Nanobody mutations against a Bacteroidota tetratricopeptide repeat protein

The target is a tetratricopeptide repeat-containing protein from Bacteroidota, possibly a single domain of it. The site is mostly helical and mixes hydrophobic, polar and acidic side chains. All structures and outcomes here are computed, and none comes from an assay.

Target sequence: MKRFNQAWLLDPKNENAYWGYAAVYFSFNDINEASKQLDKGLLLNPNSSNILTDKATIYMVSYMNDHQINNLNKAIEVFNQSYKIDPSNQNTLFKLSASYFYKKDCSNAWKYYNECVKLGEQPITREYTEALKNQCKM

Starting nanobody: EVQLVESGGGLVQPGGSLRLSCVGSGRLDSYLFLGWYRQAPGQEPEFLARISVGGKLDYADSVKGRFTISRDLAKSTVYLQMDYLKPEDTAVYYCNAPHVLWTRGAWGQGTQVTVSS

Predicted structure:
């Protein structure tokens, strides 16, 4: 993930610095510290679509580990906050689609999938597309 | 991302059976597919069987009716039951599990199956 060589090395009061720190902690599987960095970023900018998307991803990962539907529903809630702020954030769209895929809500899984494809498709993978077609034939 | 370890390979006579296991270091129930591939020397990798996260089964025509994929999610294990084995089934067998969040799916190191009279 190449989120940054932008401002985060130069200005620790920029929320993108904390977004970048969180990505490093994610890469080492340190979810607790990643979450702390994202929270610091949200204090600086509560409307960062990228930071909200990464916070929601933590809930999505929690669901994948414990299968507690409340974690998946919380992920979708926070992804929707990001979507309202920036409906063209392709990472948000992809992960909304994936969250609804795991919730077995095929209508919404396709809705956000198709919105992401219209904007350039990234970060949708071939494997996710195959899985969506397999579970949710249209 | 889980680590996958295949086992159960070996030497078997034509017509015999083997059951391969693929054990994950963590939960497998969120992976998009759990699948088996094989590669014989000098050949391209060949898809054999997969289970989708929703439980749907797909088989390659070359093994349909002879191979059966199954899983035990509580044990983080995927199985490949191989019956009526032929010399042409000789290969290294790999399991694979692509995930929605990890850019590269997990692969095991493989287990050798040799079918020889």
């Amino acid at each position: 993930m190449k989120r940054f060589n932008q401002a985060w090395l130069l200005d620790p009061k920029n929320e993108n610095a904390y977004w970048g720190y969180a990505a490093v902690y994610f890469s080492f599987n340190d979810i607790n510290e990643a979450s702390k960095q994202l929270d610091k970023g949200l204090l600086l900018n509560p409307n960062s679509s990228n930071i909200l998307t990464d916070k929601a991803t933590i809930y999505m990962v929690s669901y994948m580990n414990d299968h507690q539907i409340n974690n998946l529903n919380k992920a979708i809630e926070v992804f929707n906050q990001s979507y309202k702020i920036d409906p063209s954030n392709q990472n948000t769209l992809f992960k909304l689609s994936a969250s609804y895929f795991y919730k077995k809500d095929c209508s919404n899984a396709w809705k956000y999938y198709n919105e992401c494809v219209k904007l350039g498709e990234q970060p949708i993978t071939r494997e996710y597309t195959e899985a969506l077609k397999n579970q949710c034939k249209m | 991302e889980v680590q996958l370890v295949e086992s159960g390979g070996g030497l078997v006579q034509p017509g015999g059976s083997l059951r391969l296991s693929c054990v994950g270091s963590g939960r497998l129930d969120s992976y998009l597919f759990l699948g088996w591939y094989r590669q014989a020397p000098g050949q391209e990798p060949e898809f054999l069987a997969r289970i989708s996260v929703g439980g749907k089964l797909d088989y390659a025509d070359s093994v349909k009716g002879r191979f059966t994929i199954s899983r035990d999610l509580a044990k983080s294990t995927v199985y490949l039951q191989m019956d009526y084995l032929k010399p042409e089934d000789t290969a290294v067998y790999y399991c694979n599990a692509p995930h929605v969040l990890w850019t590269r799916g997990a692969w095991g190191q493989g287990t050798q199956v040799t079918v020889s009279s």

Numbering is sequential along each chain and follows no antibody scheme. The starting nanobody reaches from the target's Met64 and His67, across Phe94, Phe101, Tyr102 and Tyr128, to Glu130 and Asn134.

The first candidate changes the binder's lysine 56 to proline in CDR2. The lysine rests against the target's Asn134. Of the starting design and this variant, the predicted better binder is the starting design, by far. The variant cannot be placed reliably, perhaps because proline restricts the loop's backbone.

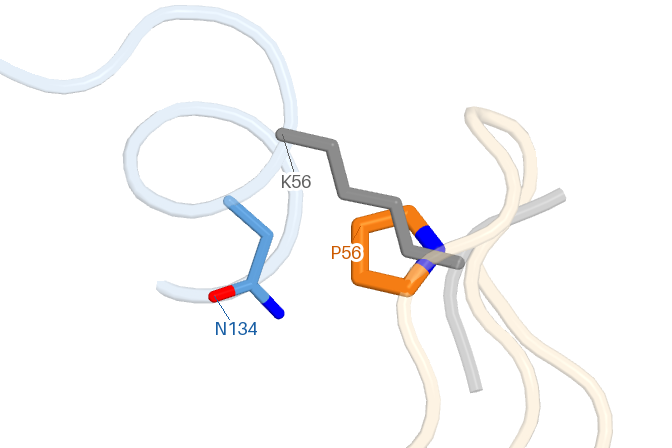
Lysine 56 to proline near the target's Asn134, with the old side chain gray, the new one orange and target residues blue. Throughout, dashed lines are the polar contacts of just the one model drawn; some don't hold up in repeat predictions, and the text doesn't count them.

Next comes arginine 27 to glycine in CDR1. The arginine lies against the target's His67 and hydrogen bonds to it. Relative to the starting design, the mutation greatly weakens the predicted association. No dependable binding mode emerges, plausibly because glycine has no side chain to offer that bond.

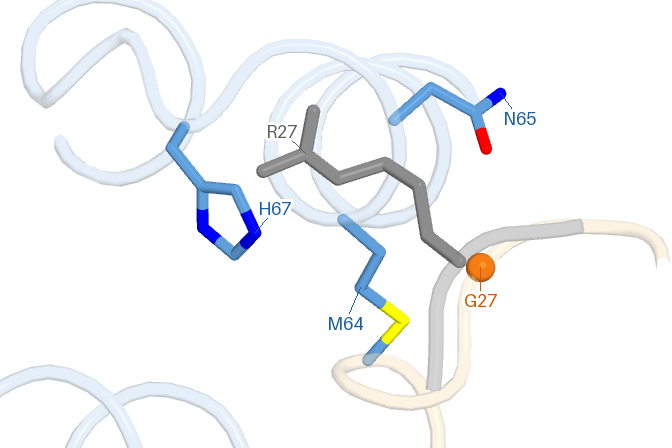
Arginine 27 to glycine, overlaid on the earlier pose, with the target's Met64, Asn65 and His67.

Aspartate 29 to glutamate alters another CDR1 residue that contacts and hydrogen bonds to the target's His67. According to the prediction, this variant binds worse than the starting design. Glu29 only grazes His67, and the binder's Ser52 loses its hydrogen bond to the target's Asn134. The charge is unchanged, so the extra length probably misplaces the carboxylate.

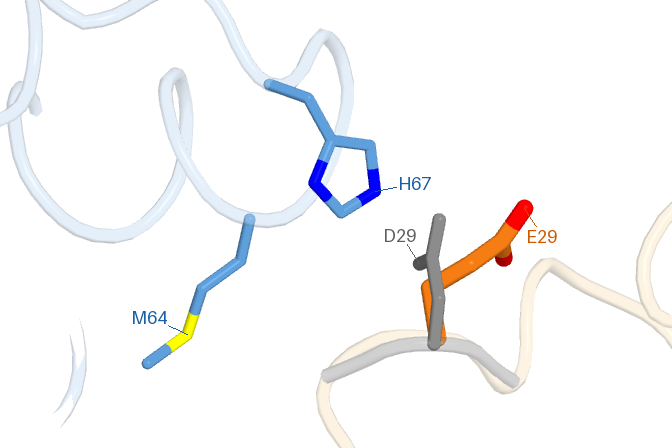
Aspartate 29 to glutamate, with the target's Met64 and His67.

Arginine 27 to tyrosine puts an aromatic ring in place of the arginine bonded to the target's His67. The binder is expected to bind much less tightly. Its placement is uncertain, which suggests that a hydroxyl on a rigid ring cannot substitute for arginine's flexible, charged tip.

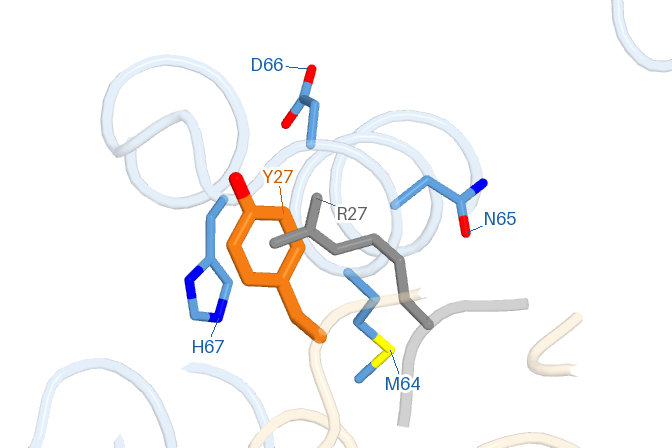
Arginine 27 to tyrosine, with the target's Met64, Asn65, Asp66 and His67.

Leucine 32 to tyrosine changes a CDR1 residue nestled among the target's Phe101, Glu127, Tyr128 and Ala131. Between this variant and the starting design, the prediction strongly favors the starting design. The complex is poorly defined, and tyrosine may be too large or too polar for this spot.

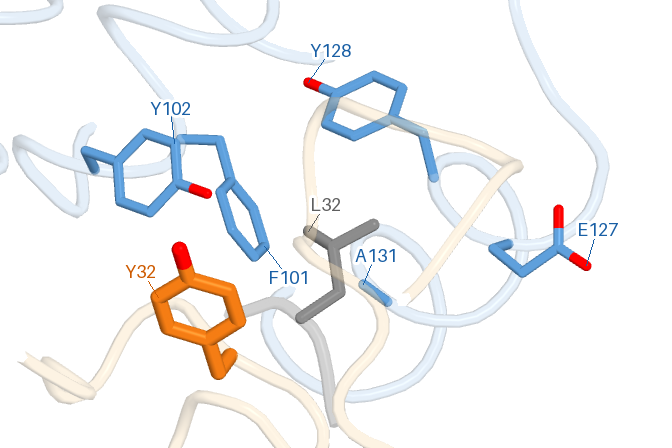
Leucine 32 to tyrosine, overlaid on the earlier pose, with the target's Phe101, Tyr102, Glu127, Tyr128 and Ala131.

In CDR2, arginine 50 to phenylalanine replaces the residue that forms a salt bridge with the target's Glu130. Compared with the starting design, the modelled association is far weaker. No trustworthy arrangement appears, likely because the ring leaves the glutamate without a positive partner.

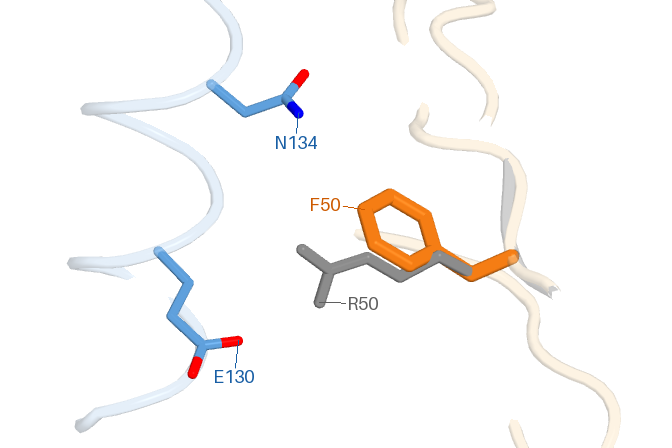
Arginine 50 to phenylalanine, overlaid on the earlier pose, with the target's Glu130 and Asn134.

Leucine 32 to asparagine puts an amide where the leucine meets the target's Phe101, Tyr128 and their neighbors. The prediction has this variant binding much worse than the starting design, with no settled orientation. Asparagine is close to leucine in size, so the position appears to need hydrophobic character.

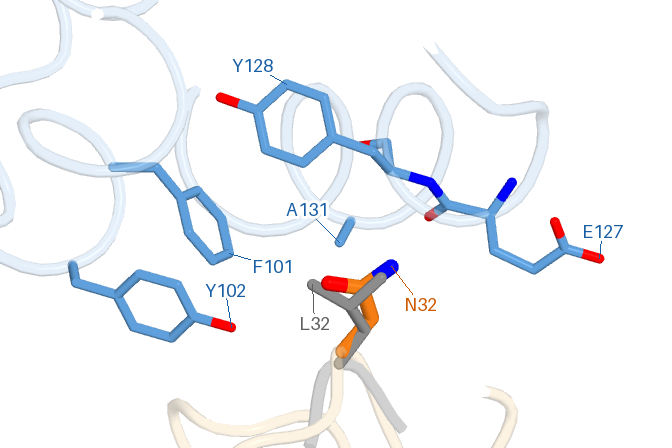
Leucine 32 to asparagine, overlaid on the earlier pose, with the target's Phe101, Tyr102, Glu127, Tyr128 and Ala131.

Aspartate 58 to serine changes a CDR2 residue that only brushes the target's Asn134. With serine, binding is expected to be far looser. The variant has no reliable placement, and so light an original contact does not explain the loss.

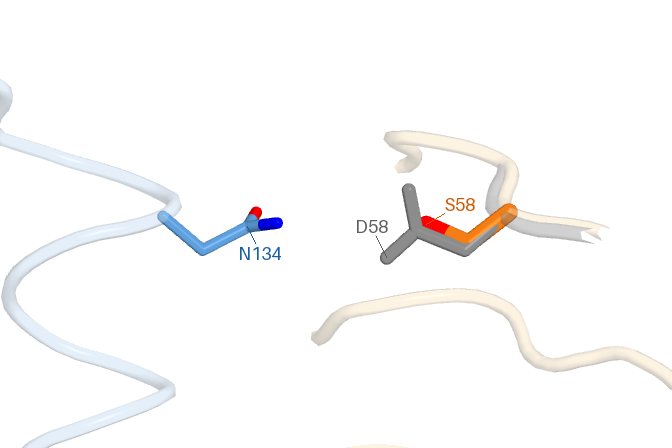
Aspartate 58 to serine, overlaid on the earlier pose, with the target's Asn134.

In CDR3, histidine 99 to phenylalanine swaps the ring that leans on the target's Met64. Of the two designs, the starting one is by far the better predicted binder. The variant's position is unresolved. Phenylalanine usually suits methionine, so histidine's smaller size or polar nitrogens may matter in a way this contact does not reveal.

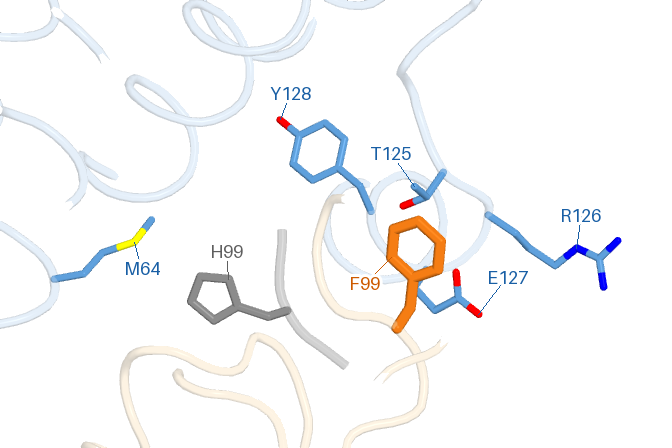
Histidine 99 to phenylalanine, overlaid on the earlier pose, with the target's Met64, Thr125, Arg126, Glu127 and Tyr128.

Arginine 27 to leucine offers the target's His67 a hydrocarbon in place of its hydrogen-bonding partner. Relative to the starting design, this sharply weakens the computed association and leaves the docking uncertain. Taken with glycine and tyrosine, it suggests that arginine's reach and polar tip matter more than bulk.

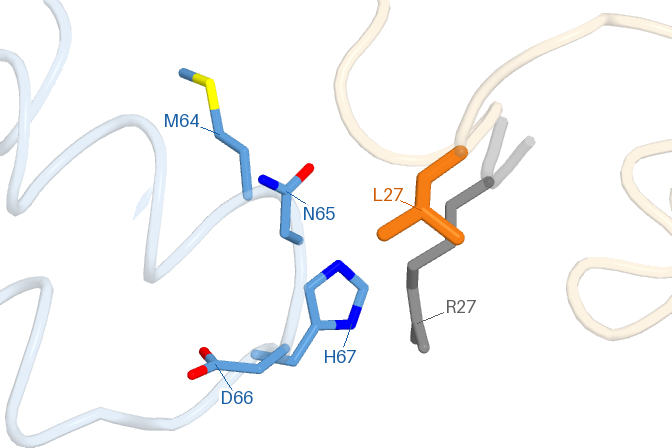
Arginine 27 to leucine, with the target's Met64, Asn65, Asp66 and His67.

Glycine 54 to tyrosine adds a side chain where CDR2 just skims the target's Gln135. According to the prediction, the variant binds far worse than the starting design. No convincing complex forms in the model, possibly because this particular ring is too long for the space.

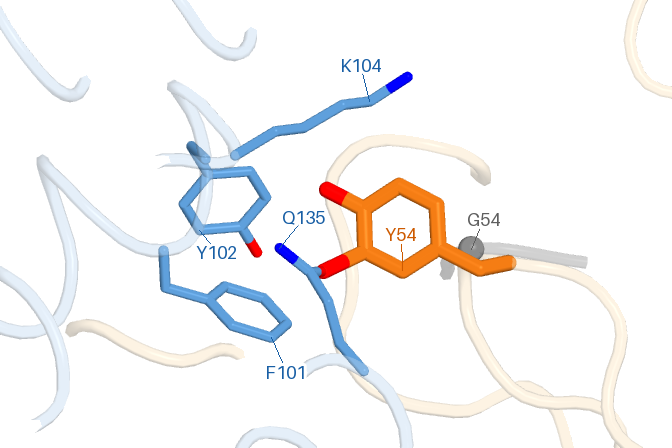
Glycine 54 to tyrosine, with the target's Phe101, Tyr102, Lys104 and Gln135.

Arginine 50 to tyrosine replaces the salt-bridge partner of the target's Glu130 with a neutral hydrogen-bond donor. The binder is expected to hold much less tightly, and its orientation is indeterminate. Since neither aromatic residue serves here, the positive charge is probably what counts.

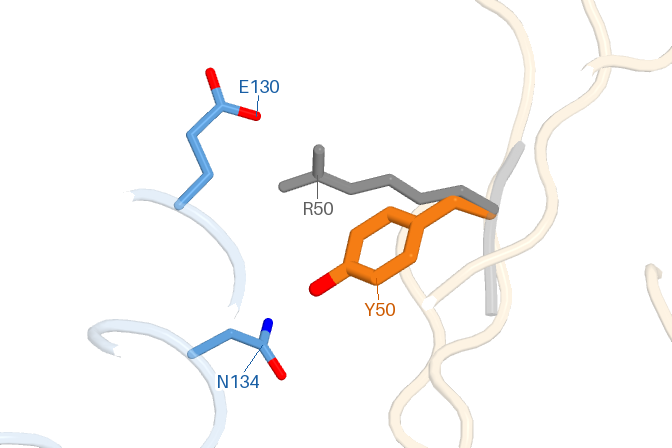
Arginine 50 to tyrosine, overlaid on the earlier pose, with the target's Glu130 and Asn134.

Aspartate 29 to asparagine keeps the shape of the residue bonded to the target's His67 but removes its charge. The starting design is much the stronger predicted binder of the pair. The variant cannot be positioned with confidence. Alongside the glutamate result, this implies that both charge and short length matter.

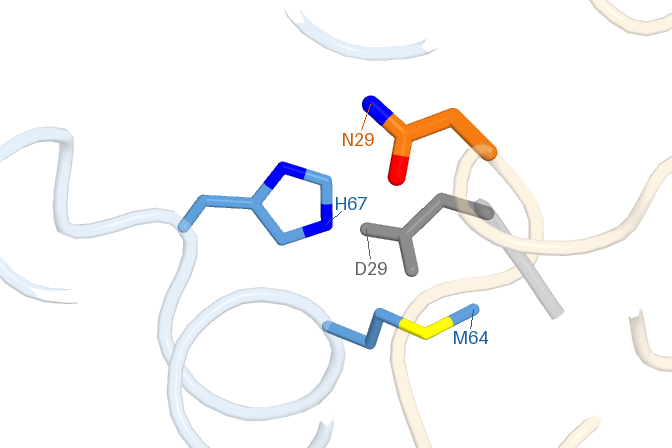
Aspartate 29 to asparagine, with the target's Met64 and His67.

Glycine 54 to histidine places an imidazole at the CDR2 position that lightly meets the target's Gln135. Relative to the starting design, the mutation strengthens the predicted association, and this candidate becomes the best design so far. His54 hydrogen bonds to the backbone of the target's Phe101 and lies against Phe101, Tyr102, Lys104 and Gln135. The binder's Val53 also gains contact with the target's Tyr102. The compact ring likely fits and presents a hydrogen-bond donor where the longer tyrosine cannot.

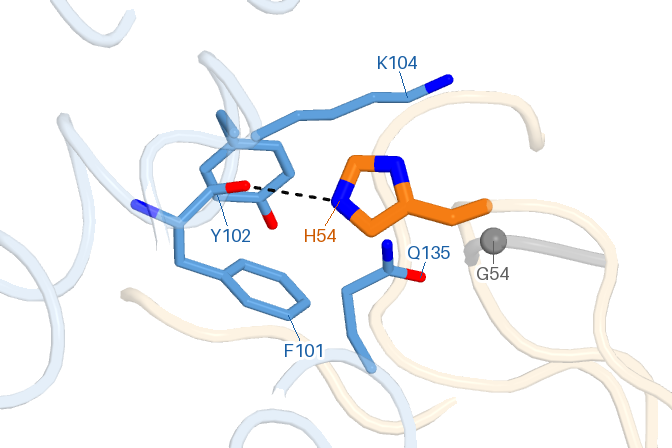
Glycine 54 to histidine, with the target's Phe101, Tyr102, Lys104 and Gln135.

With His54 retained, the next candidate changes phenylalanine 33 to tryptophan in CDR1. The phenylalanine covers the target's Glu130, Ala131 and Asn134. The variant is predicted to bind better than the best design so far and takes its place. Trp33 keeps those contacts and adds a hydrogen bond to the backbone of the target's Glu127. The binder's Leu101 now reaches the target's Thr57, while its Leu32 leaves Ala131 and its Lys56 loses a hydrogen bond to the Asn134 backbone. The gain probably comes from the indole NH, a donor that phenylalanine lacks.

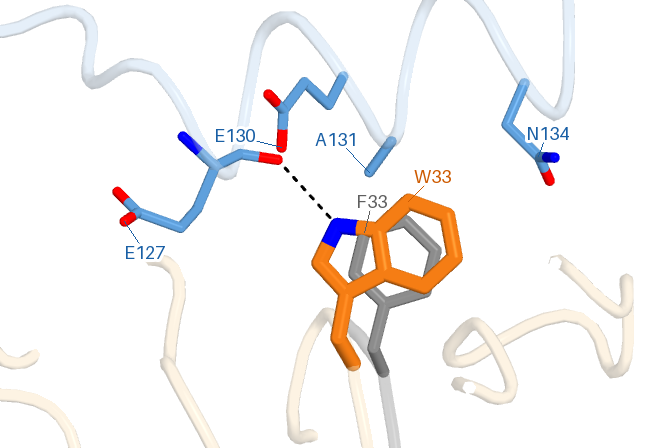
Phenylalanine 33 to tryptophan, with the target's Glu127, Glu130, Ala131 and Asn134.

On the design carrying His54 and Trp33, proline 98 to asparagine changes a CDR3 residue resting on the target's Glu127. The binder is expected to bind about as tightly, so proline stays. Asn98 still meets Glu127. In CDR1, Ser30 gains a hydrogen bond to the backbone of the target's Met64, Leu32 regains Ala131, and Trp33 settles against Glu127. In CDR3, Val100, Leu101 and Trp102 lose the target's Phe94, Thr57 and Phe26, respectively. These gains and losses seem to cancel.

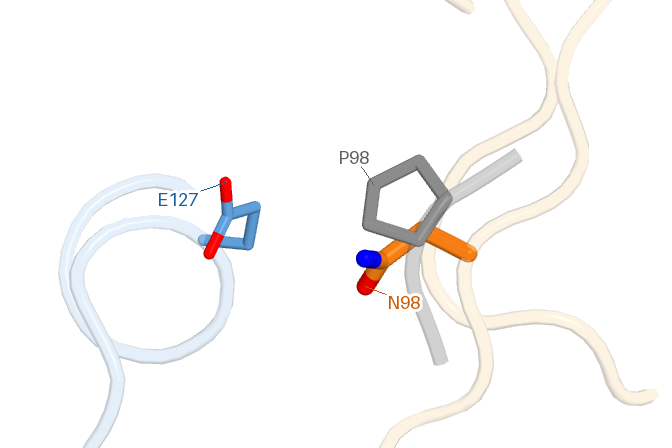
Proline 98 to asparagine, with the target's Glu127.

The best design overall carries glycine 54 to histidine and phenylalanine 33 to tryptophan. It is predicted to bind far better than the starting nanobody, with a confidently modelled interface.

Final nanobody: EVQLVESGGGLVQPGGSLRLSCVGSGRLDSYLWLGWYRQAPGQEPEFLARISVHGKLDYADSVKGRFTISRDLAKSTVYLQMDYLKPEDTAVYYCNAPHVLWTRGAWGQGTQVTVSS

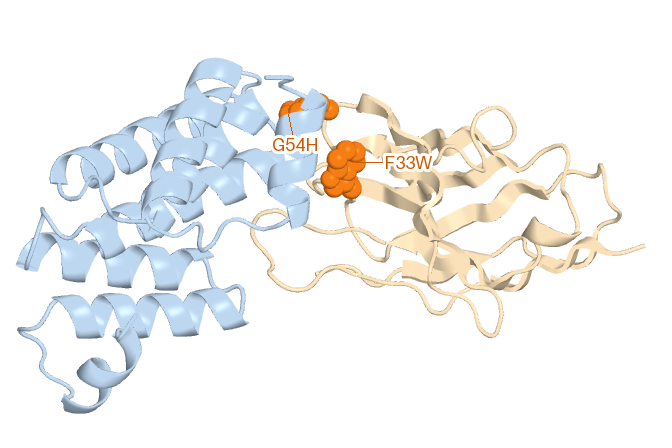
The final complex, with the target pale blue, the binder pale orange and the changed side chains as orange spheres.

Against this target, the predictions favor a binder with arginine 27 and aspartate 29 bonded to the target's His67, and arginine 50 paired with its Glu130. They favor hydrophobic leucine 32 against the target's Phe101 and Tyr128, and rings that can donate hydrogen bonds to its backbone: histidine 54 at Phe101 and tryptophan 33 at Glu127. In CDR3, histidine 99 is preferred beside the target's Met64, and position 98 accepts proline or asparagine. The hydrophobic residues 100 to 102 contribute contacts but remain untested.

The predictions argue against neutralizing binder positions 27, 29 or 50, lengthening the acid at 29, or putting tyrosine or asparagine at 32. They also disfavor tyrosine at 54, proline at 56, serine at 58 and phenylalanine at 99.